# Fitting a nanobody to a DUF306 protein

The target is a DUF306 domain-containing protein from Bacteroidota: MKQRNNYLLLVLTIILFASCTNKETRTIAGNWEVLTVNDLSSFEYPADFFINLETMKIVGFSGCNRFFGSIKTLDNSLVFDKMGGTRKACPDMTSENLFLMAMQEVKSFSFNNENLQLLNENNEVLITLKSIAEEEEEE

The starting binder is a 112-residue nanobody: EVQLVESGGGLVQAGGSLRLSCVASGITVSENALAWYRQPPGNERDWVATIHKILSAYADSVKGRFTVSRDNAKNTLYLQMNSLEPEDTATYYCWDKKNKIWGQGTLVTVSS

The two are predicted to dock like this:
Amino acid sequence: MKQRNNYLLLVLTIILFASCTNKETRTIAGNWEVLTVNDLSSFEYPADFFINLETMKIVGFSGCNRFFGSIKTLDNSLVFDKMGGTRKACPDMTSENLFLMAMQEVKSFSFNNENLQLLNENNEVLITLKSIAEEEEEE
Amino acid sequence: EVQLVESGGGLVQAGGSLRLSCVASGITVSENALAWYRQPPGNERDWVATIHKILSAYADSVKGRFTVSRDNAKNTLYLQMNSLEPEDTATYYCWDKKNKIWGQGTLVTVSS
């Protein structure tokens, strides 16, 4: 009887630790796929990017080109600067150029359930993102 | 059902200005991502400018000279082109991203 209770307590403790480690770090770090840019949602080639908070860098795909930049963040403030990238021409440049323009206007972020929202200075949503947590390309 | 009709093209001397119009039907210009593209003679169609809600973006070659705008009451997209150069000579097209619909184009010729 006592040994069964010890196993149940140990199992409960493991579950509690696993729960605590998963949810309390709502971070902007990691891989993100763009769901919308200013409510535009019809993307043939959705943008995606990786935020590295150790180097304060962003790298990604803007719909046609690859892009990179620097990040400044404190609390919920977020600014992308020193943005650059490749200059390939694609048939549909509209989505990429809206995305890149929206990124220049970002001033803060918030979380809405599982989604990350990037906001302008008036707290209007510019970009919505979902996490790409299942596969990391940066290994 | 969705139609885009461009107008306002013509012949203009270098340094001049033109305003292109794109009248839309079957969509609402305030709610759709709309763009101007141009096709120089013998060349591929190039992106010029995009407008969607509070955002607008421009190709580097036209920044500071061209302005995209819209009149929601007339359901019309505009391209104001200033300080025109011979390299701006092209057929200009309005494009609706959602429906992937092009207008028929309007020719702009800039003489030196």

The site is a helical stretch of the target that includes M93, T94, N97, L98 and M101, flanked by loop residues N38 to L40 and by R87 and D92. At the start, the binder's framework residues Y37 and W47 meet the beginning of the helix, CDR2 reaches toward target N38, and CDR3 lies by target D92. Numbering is sequential along each chain and follows no antibody scheme.

All structures and outcomes here are computed predictions, and no binding was measured. Each round mutates the template, meaning the best design so far.

## The CDRs and the loops beside the helix

Round 1 makes K98R in CDR3, and predicted binding is essentially unchanged. Neither lysine nor arginine holds a steady contact with the target here, and the positive charge is preserved. The starting design remains the template.

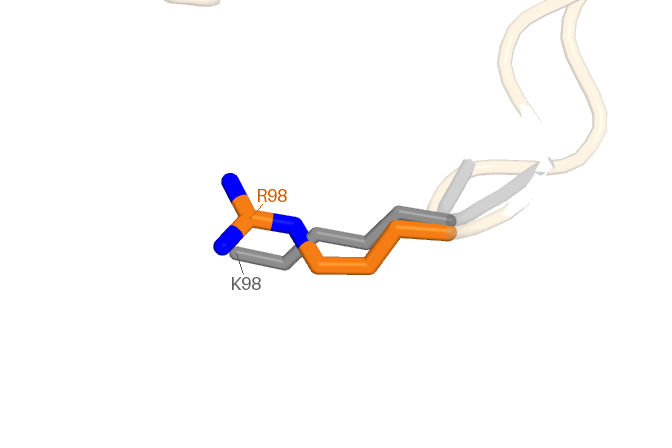
K98R has no target residue near enough to draw; close-ups show the old side chain in gray, the new one in orange and target residues in blue. Each close-up shows one of several predicted models, with close polar atoms joined by dashes; the discussion ignores those that don't recur across predictions.

Round 2 makes I54V+L55I in CDR2, and predicted binding is reduced. In the template, binder I54 hydrogen-bonds through its backbone to target N38 and touches E124, while binder L55 rests against target N38, A102 and L126. The variant cannot be placed reliably and is dropped. Both mutations keep a hydrophobic side chain, so length or branching may matter at one or both positions.

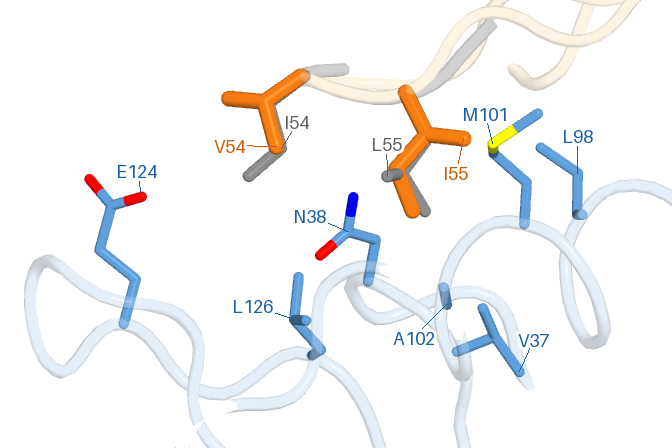
I54V+L55I is shown with target residues including N38, A102, E124 and L126.

Round 3, H52Y+I54L, is predicted to bind worse. Binder H52 lies against target N38, L40 and L98 and hydrogen-bonds to the N38 backbone, next to the bond from binder I54. The variant has no dependable pose and is set aside. Disturbing these bonds is a possible cause, but neither mutation is tested alone.

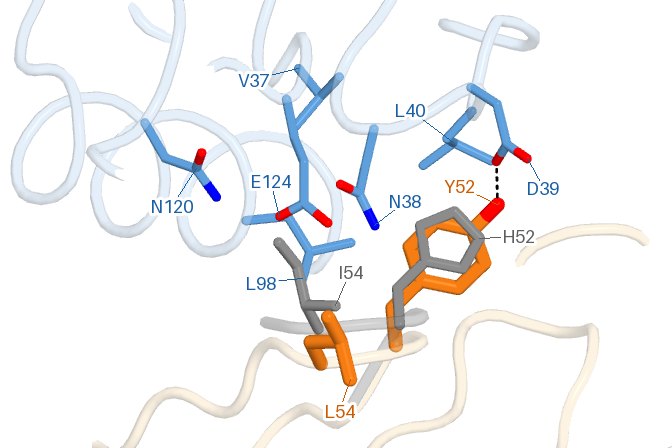
H52Y+I54L is shown near target N38, D39, L40, L98 and E124.

Round 4 introduces T28D+E31S in CDR1, leaving predicted binding about the same. Neither position engages the target steadily before or after. Small shifts elsewhere, such as binder L55 gaining contact with target L98 as binder T50 loses it, bring no net benefit, so the template stays.

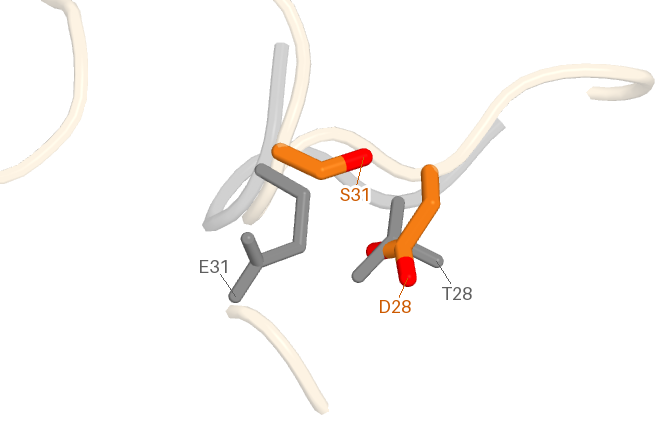
T28D+E31S is shown with no target residue close enough to appear.

Round 5 makes K97H in CDR3, and predicted binding is improved. The lysine forms a salt bridge with target D92 and a hydrogen bond with S95. Histidine keeps the lysine's packing against target L40 and T94 but hydrogen-bonds to D92 and the S42 backbone. Binder K100 now pairs with target D92, and binder Y37 gains a bond to the target T94 backbone. A compact polar ring plausibly suits this mix of greasy and polar neighbors. K97H enters the template.

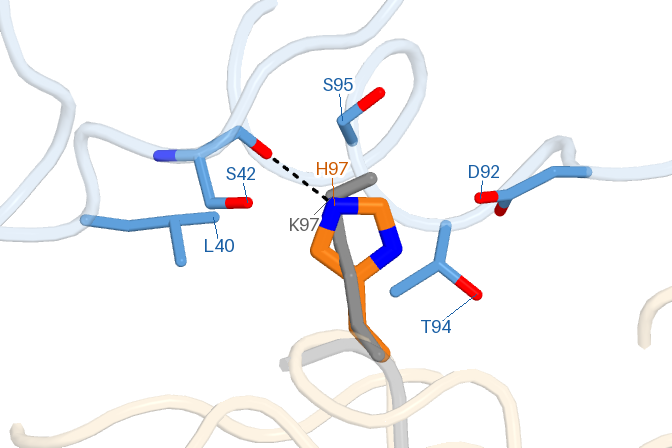
K97H is shown among target L40, S42, D92, T94 and S95.

## Around target T94, N97 and L98

Round 6, A57S+K98R, is predicted to bind better. Binder A57 touches target N97 and M101, whereas serine keeps only N97. Binder R98, unlike the lysine, reaches target L40 and hydrogen-bonds to the N38 backbone. Binder W47 and T50 also gain hydrogen bonds to target N97, and binder A33 shifts from target L40 to L98.

K98R made no difference in round 1, so the gain may come from the serine or from arginine in its new surroundings. Both mutations are carried forward.

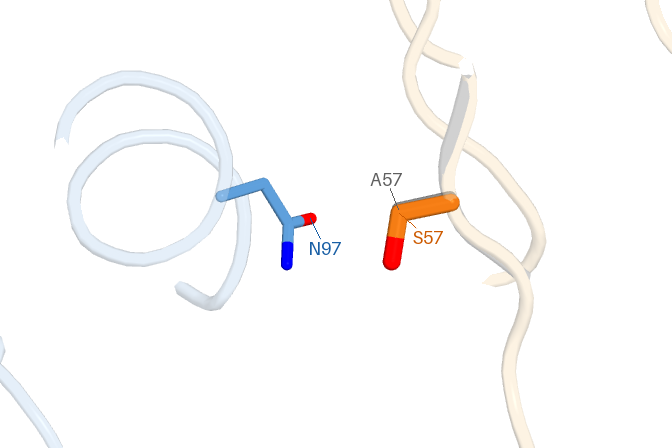
A57S is shown beside target N97, with the old binder laid onto the new pose.

Round 7 makes A35M, and predicted binding is greatly reduced. Binder A35 only grazes target T94, and with methionine the complex has no reliable arrangement. A light contact need not mean spare room: the longer side chain probably crowds the helix. Alanine stays.

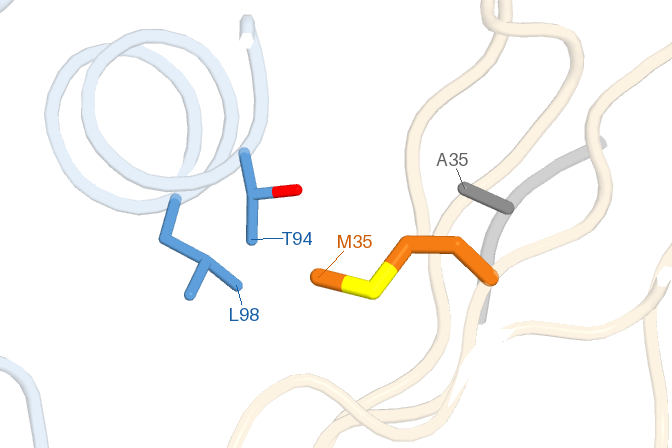
A35M is shown with target T94 and L98.

Round 8, A33I+S57Y, is predicted to bind much worse. The small binder residues A33 and S57 sit against target L98 and N97, respectively. Enlarging both leaves the binder's placement uncertain, perhaps because added bulk holds it off the helix. The pair is discarded.

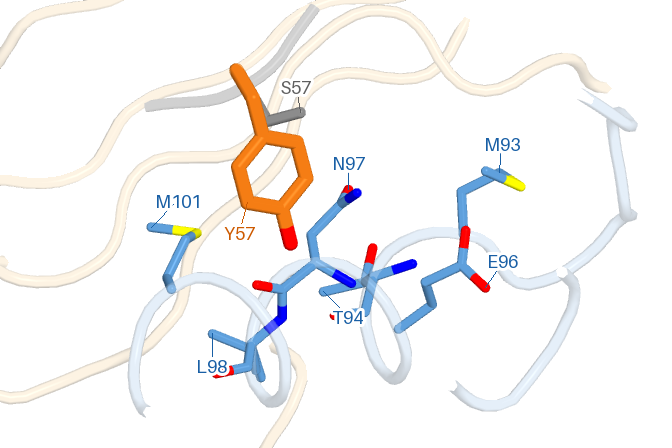
S57Y is shown near target M93, N97 and M101, with the variant laid onto the earlier pose.

Round 9 makes S57D+H97N, and predicted binding falls sharply. In the current template, binder H97 lies against target T94, S95 and L98 and hydrogen-bonds to S95; asparagine retains only the T94 contact. Aspartate at binder position 57 merely brushes target N97 and M101, where serine rested against N97. Both the lost ring and an unpaired negative charge could contribute, and neither mutation is kept.

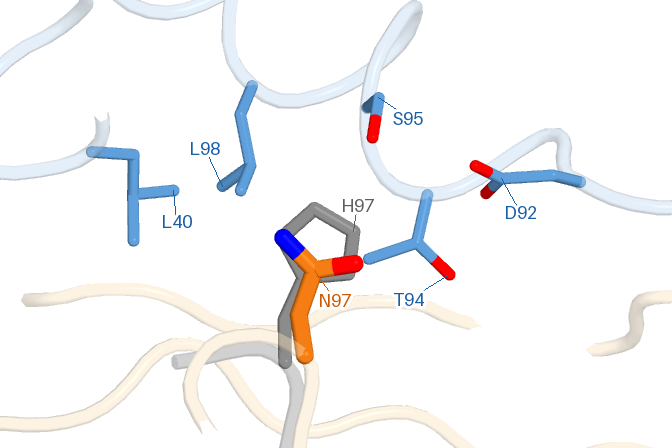
H97N is shown with target L40, D92, T94, S95 and L98.

## CDR2 along the helix

Round 10, T28D+H52W, is predicted to bind better. Binder H52 touches target N38 and L98; tryptophan keeps these and extends to M101, A102 and L126, although binder H97 loses its contact with target L98. Binder position 28 still has no steady partner. The broad indole ring covering a hydrophobic patch is the likelier explanation, though H52W is not tested alone. Both mutations join the template.

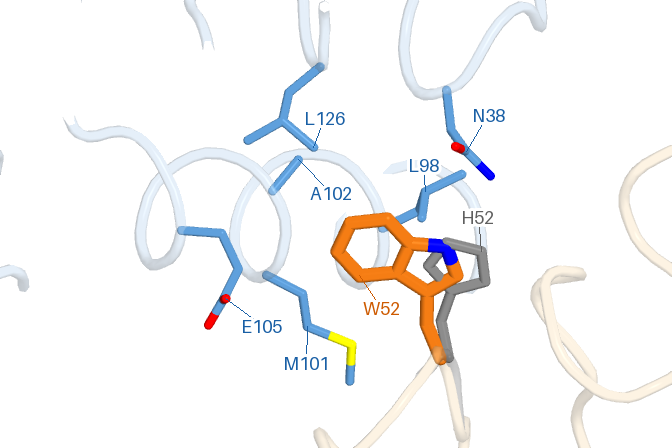
H52W is shown with target N38, L98, M101, A102, E105 and L126.

Round 11 makes T50N, and predicted binding is strongly reduced. Binder T50 hydrogen-bonds to target N97 and nestles against N97 and M101, while the asparagine variant cannot be placed with confidence. Asparagine can also form hydrogen bonds, so polarity alone seems insufficient. Threonine, with a hydroxyl and a methyl close to the backbone, is retained.

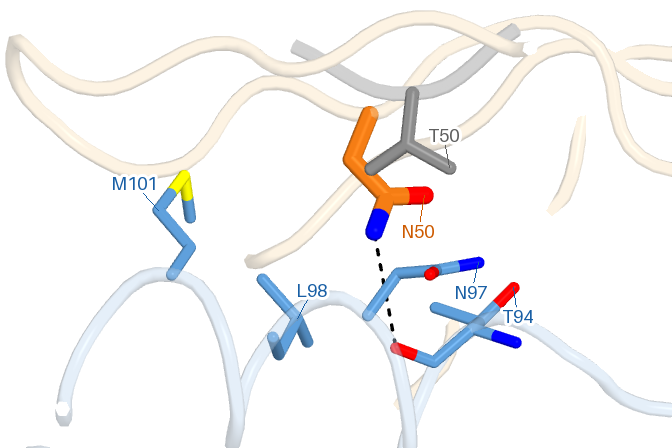
T50N is shown with target T94, N97, L98 and M101.

Round 12, T50S+S57N, is predicted to bind far worse. Serine keeps the hydroxyl that binder T50 offers target N97 but lacks the methyl. Asparagine enlarges binder S57, which by now only skims target N97 and M101. No trustworthy pose emerges to show which change matters, and the template stands.

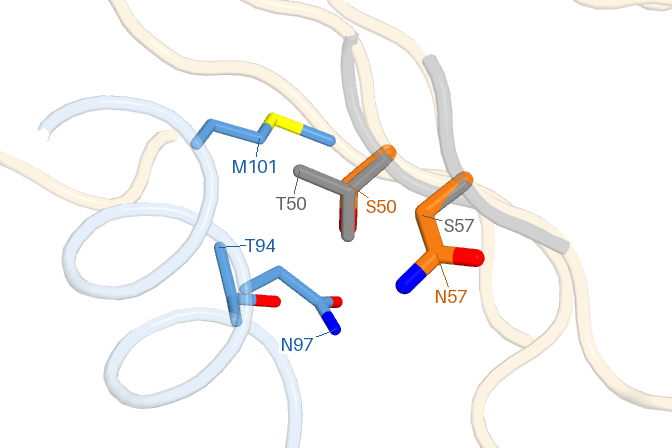
T50S+S57N is shown by target T94, N97 and M101, with the variant laid onto the earlier pose.

Round 13 makes A33G+L55Y, and predicted binding is greatly improved. Binder L55 at this stage lies against target M101 and E105. Tyrosine keeps both, adds Q104 and hydrogen-bonds to E105, as suits a ring with a polar tip at the edge of a hydrophobic patch.

Glycine at binder position 33 nearly withdraws from target L98, while binder T50 and H97 gain contact with that leucine, possibly because removing a methyl lets them settle closer. Binder Y37 loses its bond to the target M93 backbone. The two mutations share the credit and both enter the template.

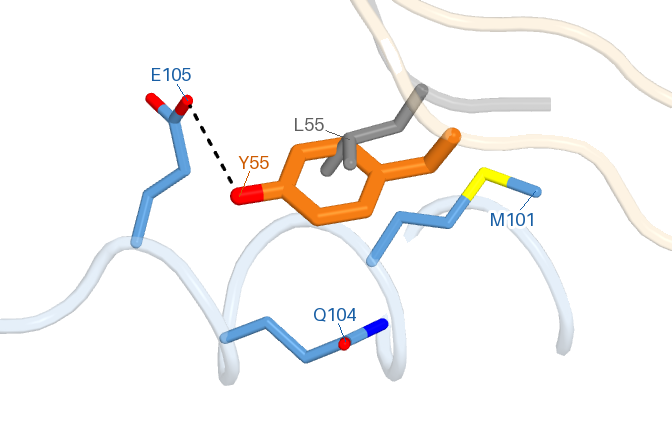
L55Y is shown with target M101, Q104 and E105.

## The helix face and its edges

Round 14, T50V+R98I, is predicted to bind much worse. Valine resembles threonine in shape but has no hydroxyl: it keeps target L98 and loses the N97 hydrogen bond and the packing against N97 and M101. Isoleucine gives up the arginine's bond to the target N38 backbone and scarcely reaches L40. Binder W52 also loses target M101, A102 and E105. Either missing hydrogen bond could underlie the decline, and the pair is dropped.

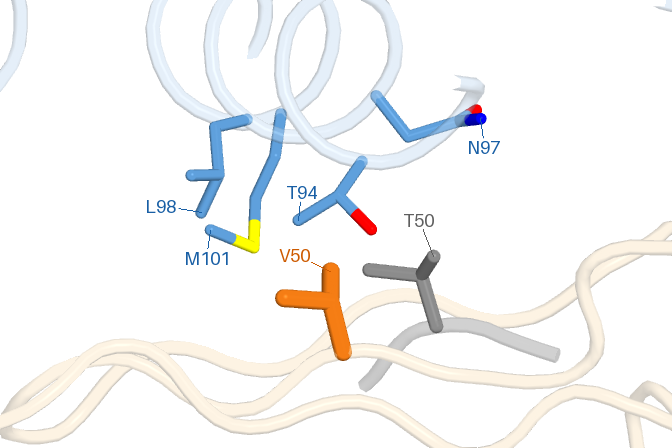
T50V is shown with target T94, N97, L98 and M101.

Round 15 makes K53R+S56N, and predicted binding is reduced. Binder K53 forms a salt bridge with target E105, which arginine preserves, and binder position 56 stays at the fringe of target M101. The contacts do not explain the loss. The template is retained.

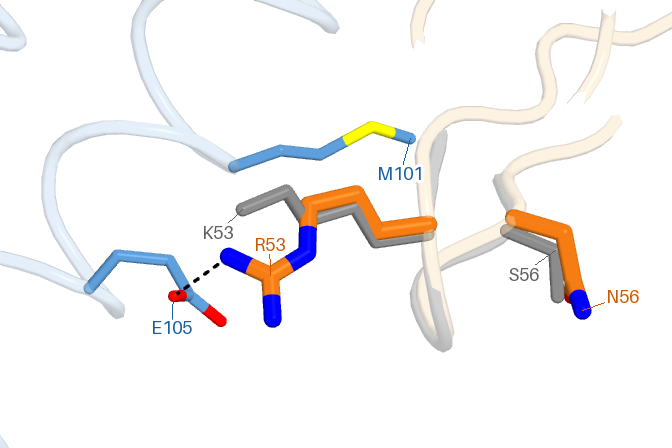
K53R+S56N is shown beside target M101 and E105.

Round 16, A35D+Y55A, is predicted to bind far worse. Alanine removes the ring and hydroxyl that meet target M101, Q104 and E105, while aspartate puts a charge where binder A35 approaches target T94. Either could account for the lack of a reliable pose, and neither is adopted.

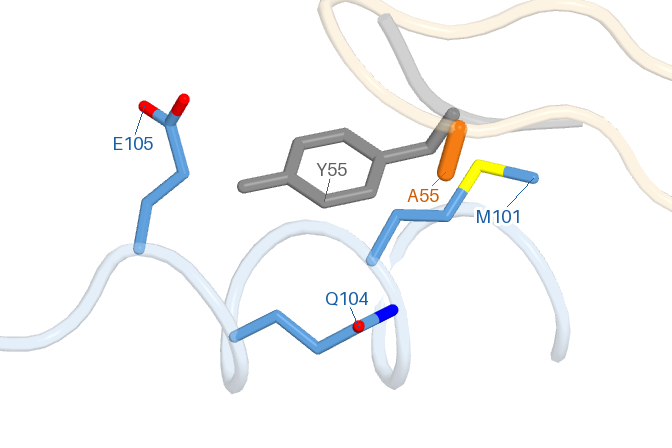
Y55A is shown with target M101, Q104 and E105, with the variant laid onto the earlier pose.

Round 17 makes T50L+R98E, and predicted binding drops steeply. Leucine is bulkier than threonine and cannot reproduce its hydrogen bond to target N97. Glutamate reverses the arginine's charge and cannot donate a bond to the target N38 backbone. These are only likely causes, since the variant's placement is uncertain. It is discarded.

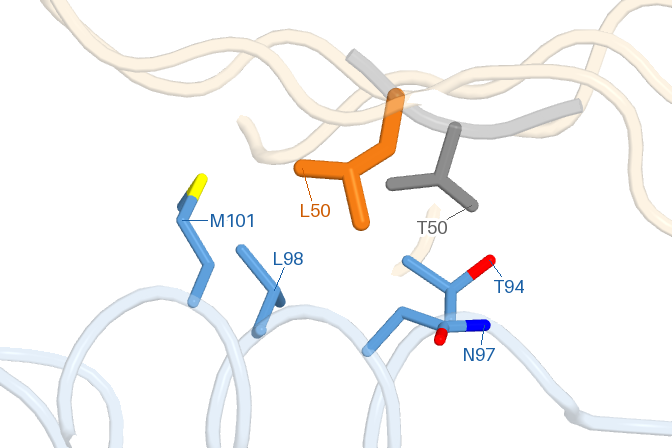
T50L is shown with target T94, N97, L98 and M101.

## The interface as a whole

The best design is the template from round 13, which carries T28D+A33G+H52W+L55Y+A57S+K97H+K98R. It is predicted to bind far better than the start, and its interface is modelled with confidence.

Its sequence is: EVQLVESGGGLVQAGGSLRLSCVASGIDVSENGLAWYRQPPGNERDWVATIWKIYSSYADSVKGRFTVSRDNAKNTLYLQMNSLEPEDTATYYCWDHRNKIWGQGTLVTVSS

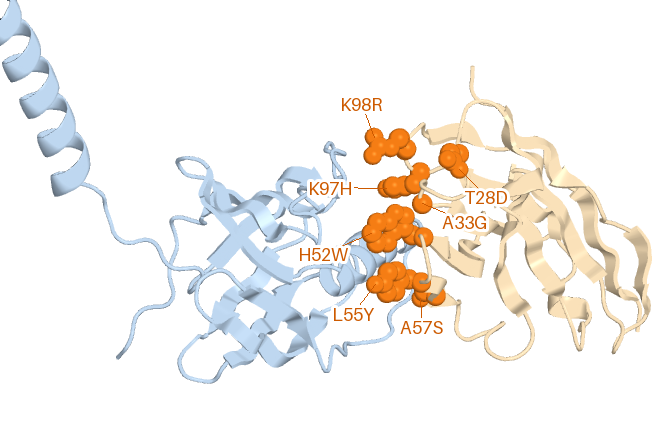
The final complex is shown with the target in pale blue, the binder in pale orange and the side chains that differ from the start as orange spheres.

The predictions favor aromatic side chains along the target helix: binder W52 over target L98, M101 and A102, and binder Y55 across target M101, Q104 and E105. They also favor well-placed polar groups, with binder T50 bonding to target N97, binder H97 to target S95, and binder R98 to the target N38 backbone. Binder Y37, W47 and W95 hold the helix around target M93 and T94, while salt bridges join binder K53 to target E105 and binder D60 to target R87.

Small residues are favored at binder positions 33, 35 and 57, where bulk or negative charge appears best avoided. Threonine is worth keeping at binder position 50, since every variant replacing it is predicted to bind far worse. Much of this evidence comes from paired mutations, but it points to a binder that covers the helix's hydrophobic face, keeps its hydrogen-bonding groups and stays small where the two proteins come close.